The target, a DUF4314 domain-containing protein from a Deltaproteobacteria bacterium: MTIDTTKRGLRCRAKKTLRAHEATIEADTQGTVVHEVDNLDRRMILVKWDNDASLYVFPEEIEIVGDE

The starting binder, a nanobody: QVQLVETGGGLVQAGGSLRLSCAASGNLEFLLLVGWFRQAPGKQRELVAAIDSDSDPRYADSVKGRFTISRDNTKGSVYLQMNSLKPEDTAVYYCAAVTRRVFDENKPYWGRGTQVTVSS

Computed backbone of the complex, before any changes:
Amino acid sequence: MTIDTTKRGLRCRAKKTLRAHEATIEADTQGTVVHEVDNLDRRMILVKWDNDASLYVFPEEIEIVGDE
Amino acid sequence: QVQLVETGGGLVQAGGSLRLSCAASGNLEFLLLVGWFRQAPGKQRELVAAIDSDSDPRYADSVKGRFTISRDNTKGSVYLQMNSLKPEDTAVYYCAAVTRRVFDENKPYWGRGTQVTVSS
């Protein structure tokens, strides 16, 4: 497993509700990108969410909180 | 901890069909991605098909149009329907899954594999 920290620290927002065994992250919750990995031939992003635990997500499940 | 058990492998003639099943010991709805990988002797393990939590499938180019992945959330199972089988599909087929959890070291869970042999 190769960890990619190139985007560490970027702010992001959940585009939809994300469900895990121990936690649910509601749509529009913000978080901070921790790292990215490729797993089972698919890119995954670890996000530390502002109001809950860290979860892996797909890139299409979040948007980077960009400035104009 | 998630355990994955594959069934449905066997010997089949070229042009034939098999259906593989992967039963998960945990709740399937918490599996972020579930898929089938295969490995023939002397070759690298390769993706065959995967299905995510939104039931969106993905396929390797070599199997598109011949294989169909599906999931049954009621039974906690993922299926691979393999049609028009060719000798080059001969391999051990593994079910694999990932969750959203950091805590499991972010490594996929793998089944033990089931042999598929396609004779000419």
């Amino acid at each position: 497993m190769t960890i990619d920290t190139t985007k560490r620290g970027l702010r992001c927002r959940a585009k939809k509700t994300l469900r895990a065994h121990e936690a649910t992250i509601e749509a529009d919750t913000q978080g901070t990108v921790v790292h990215e990995v490729d797993n089972l031939d698919r890119r995954m992003i670890l996000v530390k969410w502002d109001n809950d635990a860290s979860l892996y997500v797909f890139p299409e499940e979040i948007e980077i909180v960009g400035d104009e | 901890q998630v355990q994955l058990v594959e069934t449905g492998g066997g010997l089949v003639q070229a042009g034939g069909s098999l259906r593989l099943s992967c039963a998960a010991s945990g709740n399937l709805e918490f599996l972020l991605l579930v898929g089938w990988f295969r490995q023939a002797p002397g070759k690298q393990r390769e993706l065959v098909a995967a299905i995510d939590s939104d039931s969106d499938p993905r396929y390797a180019d070599s199997v598109k149009g011949r294989f169909t992945i599906s999931r049954d959330n009621t039974k906690g199972s993922v299926y691979l329907q393999m049609n028009s089988l060719k000798p080059e599909d001969t391999a051990v087929y593994y079910c694999a899954a990932v969750t959203r959890r950091v805590f499991d070291e972010n490594k996929p869970y793998w089944g033990r594999g089931t042999q598929v042999t396609v004779s000419s």

Let's begin with the site, numbering each chain sequentially rather than by an antibody scheme. The target's Leu40 projected from a loop into a cluster of hydrophobic binder residues, with Asp41 and Arg42 beside it. The binder's third recognition loop, CDR3, lay against the target strands carrying Leu18 to Ala20, Met44 and Leu46, and Ser54 to Tyr56. CDR1 reached the target's His21 and Phe58, and CDR2 met its Lys16 and Arg42.

Every structure and outcome here was computed, and no affinity was measured. Each variant made replacements in the current lead, initially the starting nanobody.

## Variant 1

We start with Arg58→Lys + Thr99→Asp. In CDR2, Arg58 rested against the target's Arg42 despite their shared charge, while Thr99 in CDR3 grazed the target's Met44 and Tyr56.

The modelled interaction got weaker. Lys58 hardly reached Arg42, and the binder's Arg100 lost its packing against target Ala20 and Leu55. An aspartate next door may have disturbed that arginine.

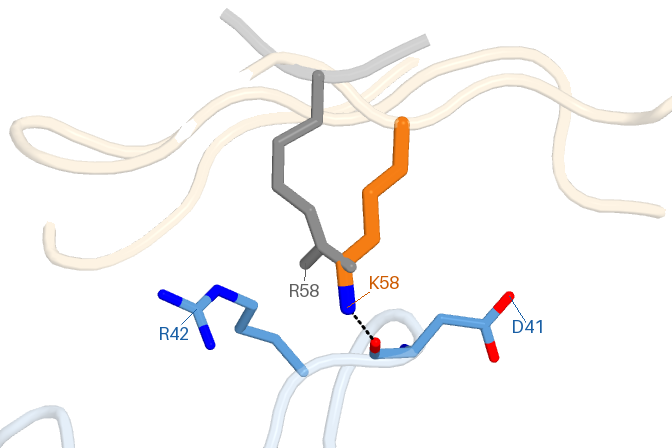
Arg58→Lys, with the old side chain in gray, the new one in orange, and the target's Asp41 and Arg42 in blue. These views use one predicted model apiece and draw its polar contacts as dashes; the discussion ignores those that don't recur across predictions.

## Variant 2

Next came Leu33→Pro + Glu105→Ala. Leu33 in CDR1 lay against the target's Leu40, Arg42 and Phe58, whereas Glu105 in CDR3 only brushed its Met1.

The pair was predicted to be harmful. Ala105 remained peripheral, Pro33 held no stable contact, and the binder's Leu32 left target Met44. Proline probably lacked leucine's reach, and it may also have bent the loop.

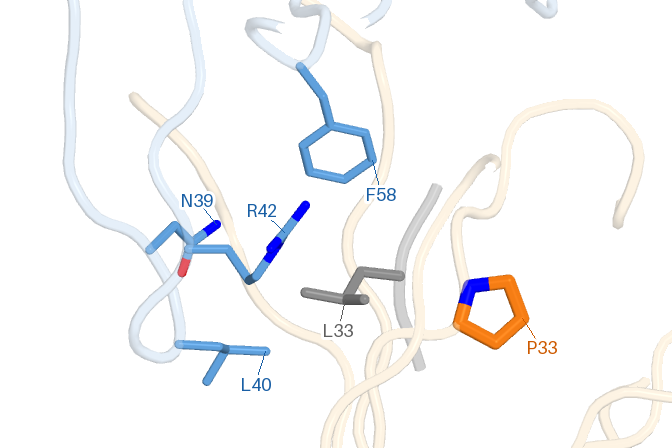
Leu33→Pro beside the target's Asn39, Leu40, Arg42 and Phe58.

## Variant 3

Arg58→Gln + Val98→Ser changed the arginine facing target Arg42 and a CDR3 valine nestled against target Asn39, Leu40 and Met44.

The modelled interaction weakened. The binder could not be placed reliably, so there were no new contacts to interpret, although a small polar serine would plausibly suit that largely hydrophobic patch poorly.

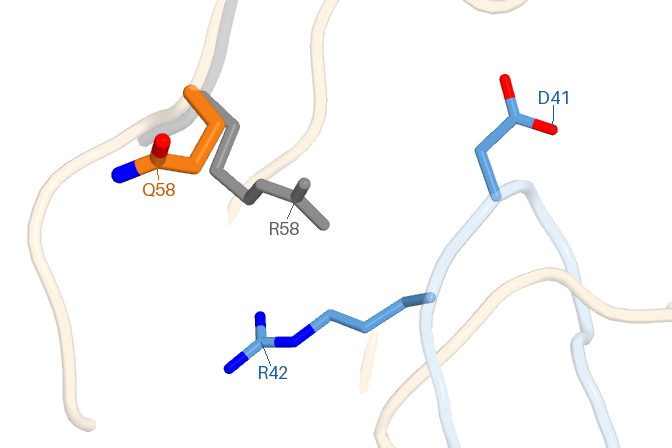
Arg58→Gln, laid onto the earlier design's pose, near target Asp41 and Arg42.

## Variant 4

Now consider Glu29→Asp + Val102→Ile. Glu29 in CDR1 skimmed the target's Arg19, and Val102 in CDR3 sat against its Leu46 and Ser54.

These replacements were predicted to be harmful. Asp29 had no lasting contact, Ile102 kept only Leu46, and the binder's Arg58 stopped packing against target Arg42. These small shifts offered no clear explanation.

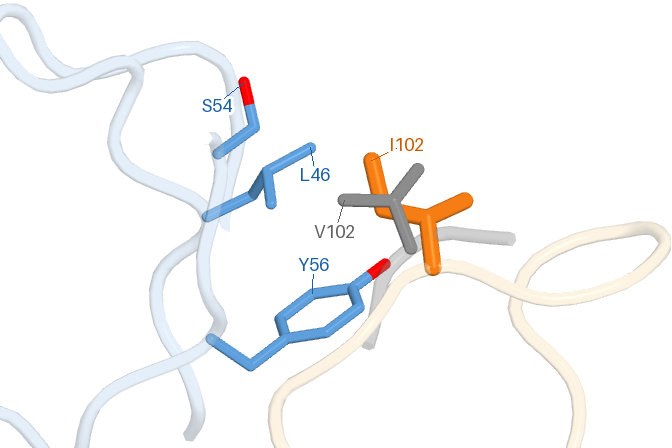
Val102→Ile with the target's Leu46, Ser54 and Tyr56.

## Variant 5

Asp54→Tyr + Val102→Pro changed a CDR2 aspartate that formed a salt bridge with target Lys16, along with the valine touching target Leu46 and Ser54.

The modelled interaction got stronger, and this variant became the current lead. Tyr54 hydrogen-bonded to the target's Lys16 and Glu61 and lay against its Phe58 and Glu61, while Pro102 kept the Leu46 contact. Tyrosine may have helped by offering both a ring and a polar tip, and proline by stiffening CDR3, but their contributions were not separated.

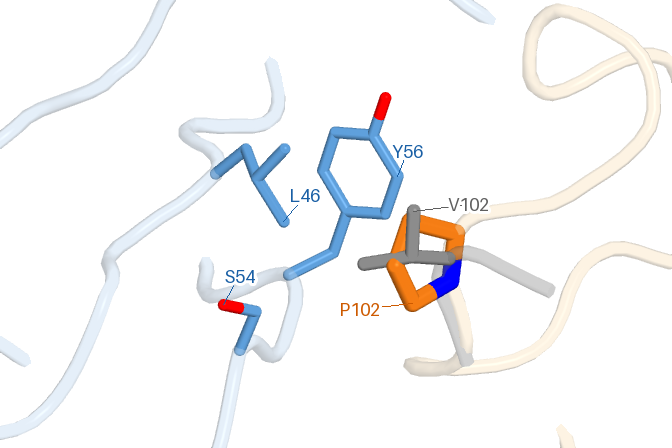
Val102→Pro with the target's Leu46, Ser54 and Tyr56.

## Variant 6

On that background came Leu32→Asp + Tyr54→Phe. Leu32 in CDR1 touched the target's Tyr56 and Phe58, and Tyr54 engaged its Lys16, Phe58 and Glu61.

The modelled interaction became much weaker. Asp32 scarcely met Phe58, and Phe54 still packed but made no hydrogen bonds. Putting a charge against aromatic rings and removing the hydroxyl could each have been costly.

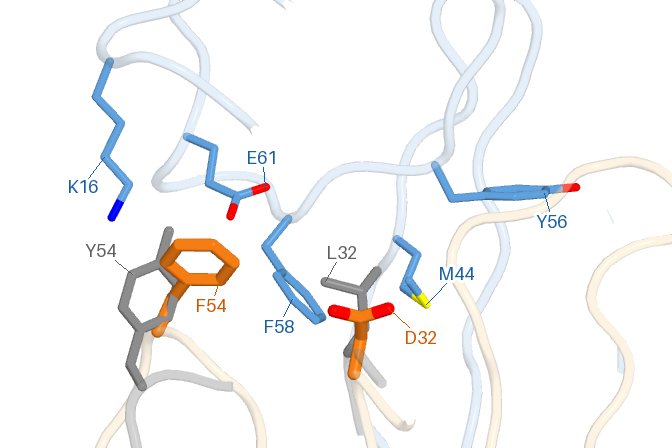
Leu32→Asp + Tyr54→Phe among target Lys16, Met44, Tyr56, Phe58 and Glu61.

## Variant 7

Take Phe30→Gln + Lys107→Ser. Phe30 in CDR1 covered the target's Arg19, Ala20 and His21, while Lys107 in CDR3 just reached its Met1.

The pair was predicted to be helpful, and both replacements joined Tyr54 and Pro102 in the current lead. Gln30 stayed against Ala20 and His21 and added a hydrogen bond to the His21 backbone, while Ser107 made no consistent contact. That edge of the target may favor a polar partner, though the glutamine was never tested alone.

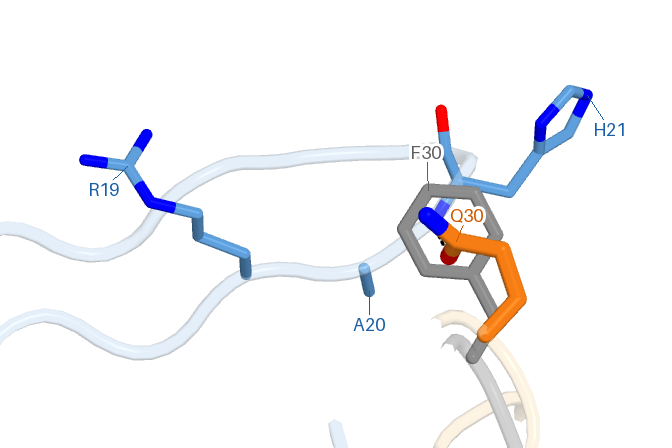
Phe30→Gln beside the target's Arg19, Ala20 and His21.

## Variant 8

Arg58→Asn + Ser107→Gly altered the arginine lying against target Arg42 and a serine with no regular partner.

The result was a weaker modelled interaction. Asn58 only grazed the target's Leu40 to Arg42, and the binder's Ala96 and Pro108 lost their packing against Leu40. Lost contact, or extra flexibility from glycine, may have outweighed any relief of charge repulsion.

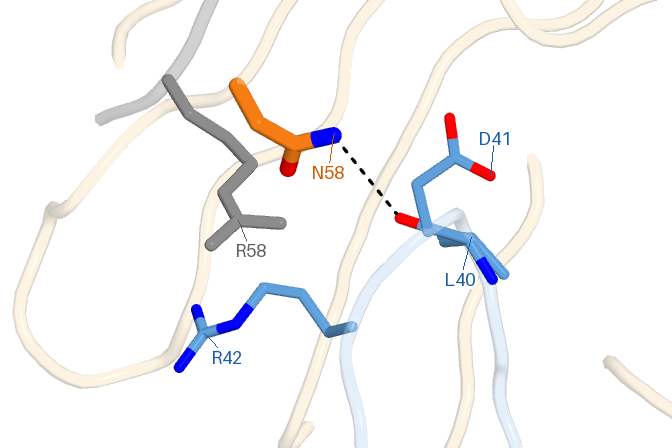
Arg58→Asn near the target's Leu40, Asp41 and Arg42.

## Variant 9

Then came Leu33→Phe + Tyr54→Asn. Leu33 now touched the target's Leu40, Arg42 and Met44. Tyr54 lay against target Lys16, Phe58 and Glu61, hydrogen-bonding to the glutamate.

This combination was predicted to be very harmful. Phe33 traded Met44 for Phe58, and Asn54 made only a hydrogen bond to Lys16. The missing tyrosine ring probably mattered, and extra bulk at 33 may have shifted the fit around Leu40.

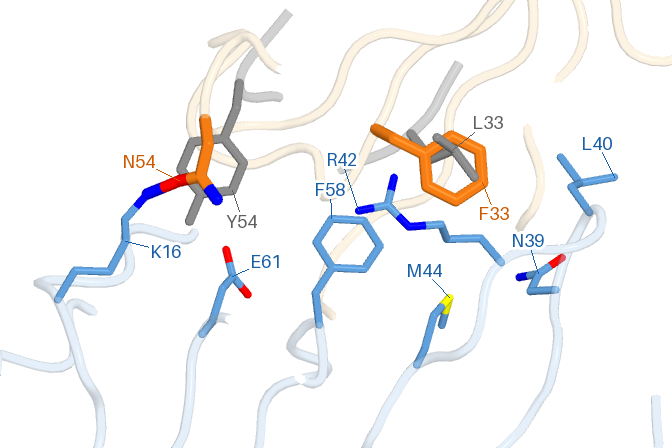
Leu33→Phe + Tyr54→Asn among target Lys16, Leu40, Arg42, Met44, Phe58 and Glu61.

## Variant 10

Gln30→Leu + Tyr54→Arg replaced the glutamine bonded to the target's His21 backbone and the tyrosine against its Lys16, Phe58 and Glu61.

The modelled interaction weakened sharply. Leu30 preserved the packing without the hydrogen bond, and Arg54 found no stable partner. Leucine's side chain cannot make that bond, and the arginine may have been repelled by Lys16.

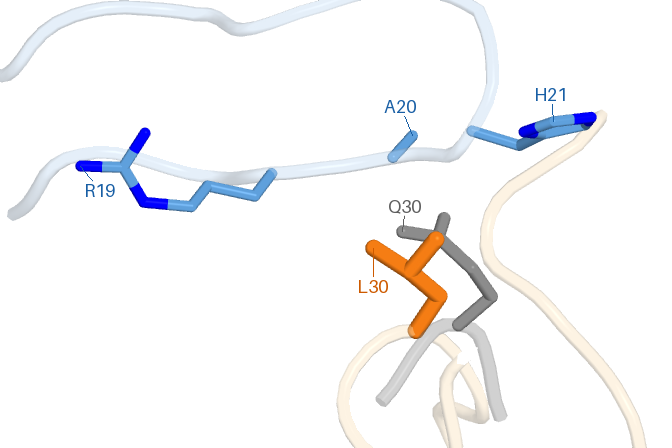
Gln30→Leu beside the target's Arg19, Ala20 and His21.

## Variant 11

Now to CDR3, with Ala97→Asp + Arg100→Lys. Ala97 brushed target Leu40. Arg100 lay against the target's Leu18, Ala20 and Leu55, hydrogen-bonded to the backbone of its Arg19 and Tyr56, and formed a salt bridge with its Glu61.

The modelled interaction got far weaker, and the binder adopted a different pose. Asp97 had no persistent contact, and Lys100 made just a backbone hydrogen bond to target His21. Lysine keeps the charge but probably could not reproduce arginine's branched hydrogen bonding, although the aspartate could also have driven the shift.

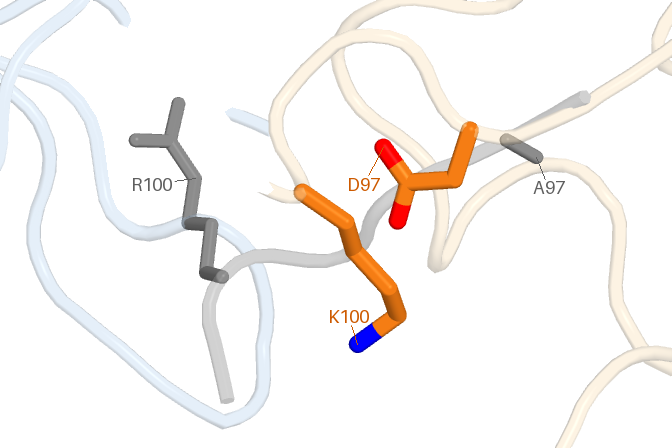
Ala97→Asp + Arg100→Lys, with the old binder laid onto the new pose and no target residue close enough to draw.

## Variant 12

What about Tyr54→Trp + Arg100→Tyr? Both original residues contacted target Glu61, and Arg100 also linked the target's Arg19 and Tyr56 backbones.

The pair was predicted to be very harmful, and no dependable pose emerged. Tyrosine could not have supplied arginine's salt bridge, but any structural explanation remained a guess.

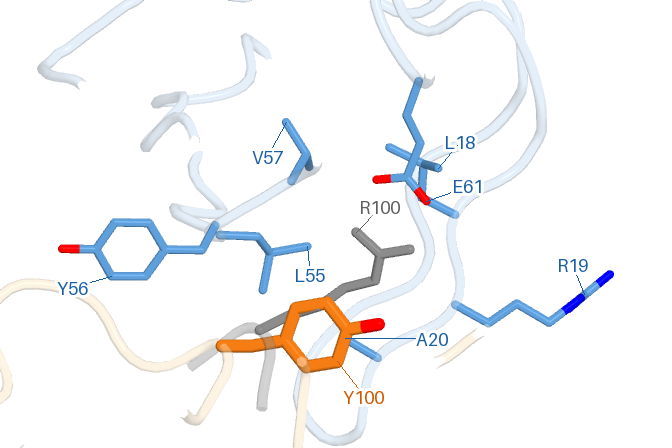
Arg100→Tyr with target Leu18, Arg19, Ala20, Leu55, Tyr56 and Glu61.

## Variant 13

Leu33→Phe + Arg101→Tyr changed the leucine against target Leu40, Arg42 and Met44, and a CDR3 arginine that lightly touched target Glu22 and Tyr56.

A much weaker modelled interaction followed. Tyr101 gained packing and bonded to the backbone of target His21 and Glu22, while Phe33 again swapped Met44 for Phe58. As in variant 9, the binder's Leu47 left target Asp41 and its Ala96 left Leu40, suggesting that phenylalanine unsettled this region.

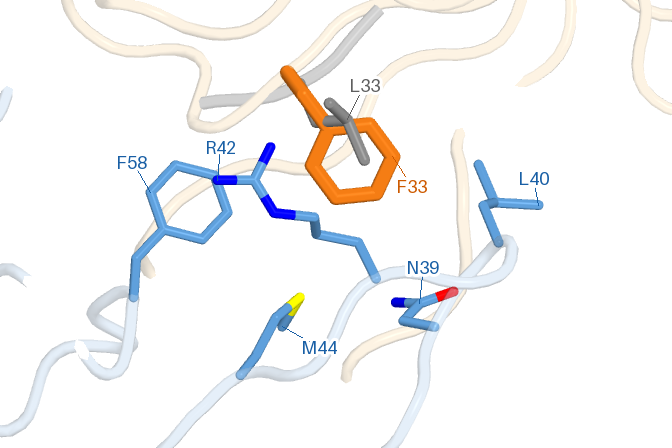
Leu33→Phe among the target's Asn39, Leu40, Arg42, Met44 and Phe58.

## Variant 14

Next was Ala96→Tyr + Arg101→Tyr. Ala96 in CDR3 sat against the target's Leu40, and Arg101 skimmed its Glu22 and Tyr56.

The replacements were predicted to be strongly harmful. Tyr96 touched Leu40 and hydrogen-bonded to target Asn39, and Tyr101 met Glu22. However, the binder's Val98 lost Leu40 and its Tyr54 lost target Lys16. The large ring at 96 may have displaced its neighbors, though Tyr101, shared with the previous variant, was also suspect.

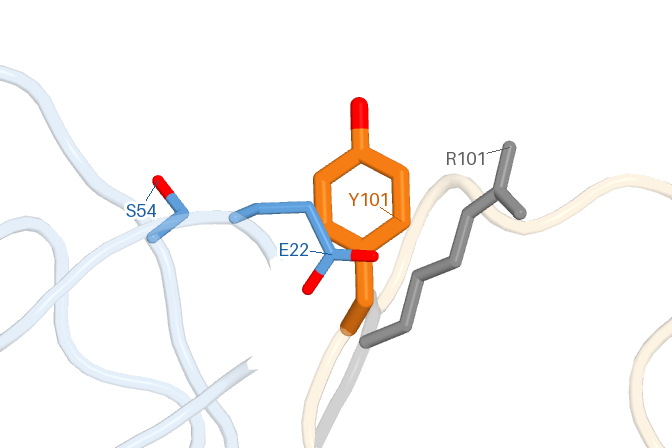
Arg101→Tyr near the target's Glu22 and Ser54.

## Variant 15

Leu33→Arg + Arg100→Leu exchanged side chains between the position touching target Leu40, Arg42 and Met44 and the one bonded to target Arg19, Tyr56 and Glu61.

The modelled interaction became far weaker, with no trustworthy placement of the binder. Plausibly, arginine brought unwelcome charge beside Arg42, while leucine removed the polar network at 100.

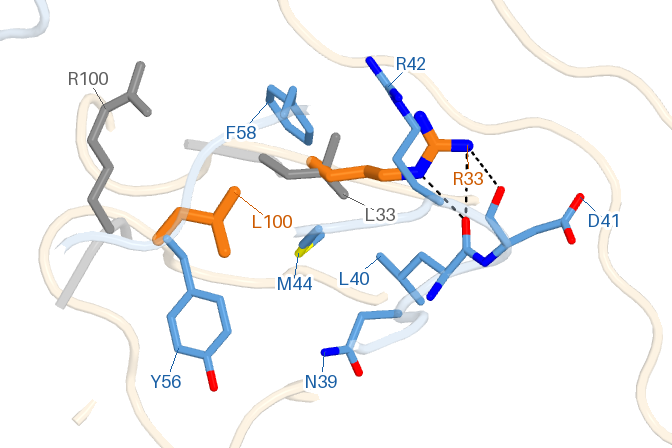
Leu33→Arg + Arg100→Leu with target Leu40, Asp41, Arg42, Met44, Tyr56 and Phe58.

## Variant 16

In Arg58→Met + Pro108→Lys, the arginine had been leaning on target Arg42, and the CDR3 proline on target Leu40.

Together they were predicted to be very harmful. Met58 turned to target Asp41, and Lys108 packed against and hydrogen-bonded to target Asn39. Neither binder position 108 nor Ala96 now packed against Leu40, so the new bond may have come at the expense of hydrophobic enclosure.

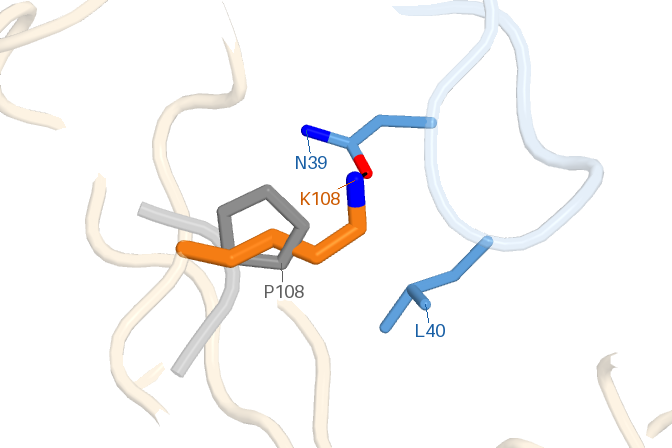
Pro108→Lys beside the target's Asn39 and Leu40.

## Variant 17

Consider Tyr54→Pro + Arg101→Lys. The tyrosine engaged the target's Lys16, Phe58 and Glu61, and the arginine grazed its Glu22 and Tyr56.

The modelled interaction weakened greatly. Pro54 touched target Phe58 and Glu60 but gave up Lys16 and Glu61, and Lys101 only brushed Tyr56. Proline has neither tyrosine's length nor its hydroxyl, which likely contributed.

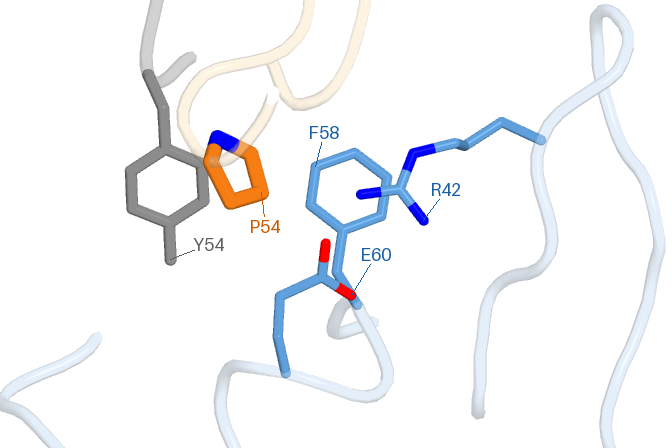
Tyr54→Pro, with the old binder laid onto the new pose, near target Arg42, Phe58 and Glu60.

## Variant 18

Leu32→Ile + Asp52→Thr involved a leucine against the target's Met44, Tyr56 and Phe58, and a CDR2 aspartate that touched Phe58 and formed a salt bridge with target Arg42.

This pair was predicted to be harmful. Ile32 lost Tyr56, and Thr52 kept only Phe58. The binder's Asp56 took over the salt bridge, but apparently that did not offset reduced packing around target Leu40 and Met44.

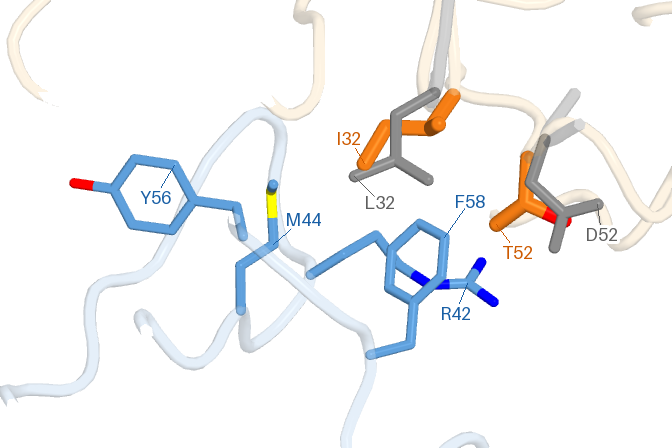
Leu32→Ile + Asp52→Thr with target Arg42, Met44, Tyr56 and Phe58.

## Variant 19

Arg58→Lys + Val98→Leu revisited the arginine beside target Arg42 and the valine against target Asn39, Leu40 and Met44.

The modelled interaction got much weaker. Lys58 touched Leu40 and gained a salt bridge to target Asp41, yet Leu98 retained only Asn39. Together with the earlier serine, this hinted that position 98 needed valine's size as well as its hydrophobicity, although position 58 changed both times.

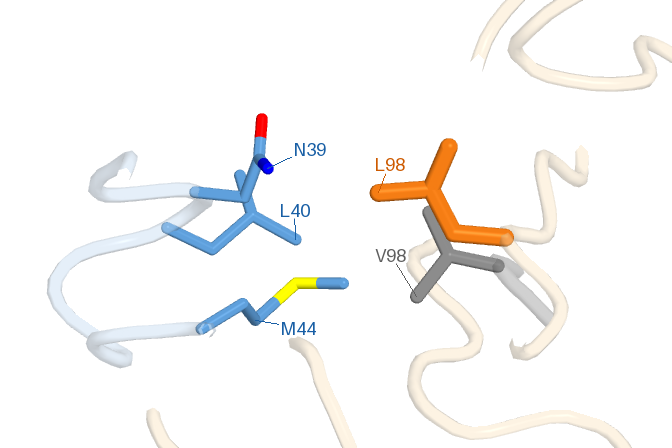
Val98→Leu beside the target's Asn39, Leu40 and Met44.

## What the predictions favored

The best design was variant 7, carrying Phe30→Gln + Asp54→Tyr + Val102→Pro + Lys107→Ser. Its modelled interaction was far stronger than the starting nanobody's, and its interface was predicted with confidence.

Its sequence: QVQLVETGGGLVQAGGSLRLSCAASGNLEQLLLVGWFRQAPGKQRELVAAIDSYSDPRYADSVKGRFTISRDNTKGSVYLQMNSLKPEDTAVYYCAAVTRRPFDENSPYWGRGTQVTVSS

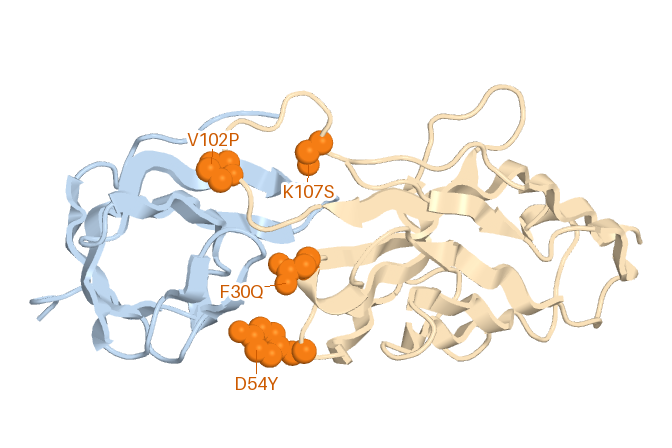
The whole final complex, with the target in pale blue, the binder in pale orange, and side chains that differ from the start as orange spheres.

So what did this target want? Because replacements always came in pairs, each preference is an inference. The predictions favored a close hydrophobic fit around the target's Leu40, built from the binder's Leu33, Phe37, Ala96, Val98, Pro108 and Trp110, with Leu32 covering the nearby aromatic patch. They favored arginine at binder position 100, linking two target strands and Glu61, and tyrosine at 54, combining ring packing with a hydrogen bond. A hydrogen-bonding glutamine at 30 and a compact proline at 102 suited the edges, while Asp52 and Arg58 were best left beside target Arg42, despite the arginines' like charges.

The predictions argued against extra bulk at binder positions 33, 96 and 98, against charges in the hydrophobic patches, and against giving up Tyr54 or Arg100. They also warned against chasing a new hydrogen bond or salt bridge at the cost of the existing fit around the target's Leu40.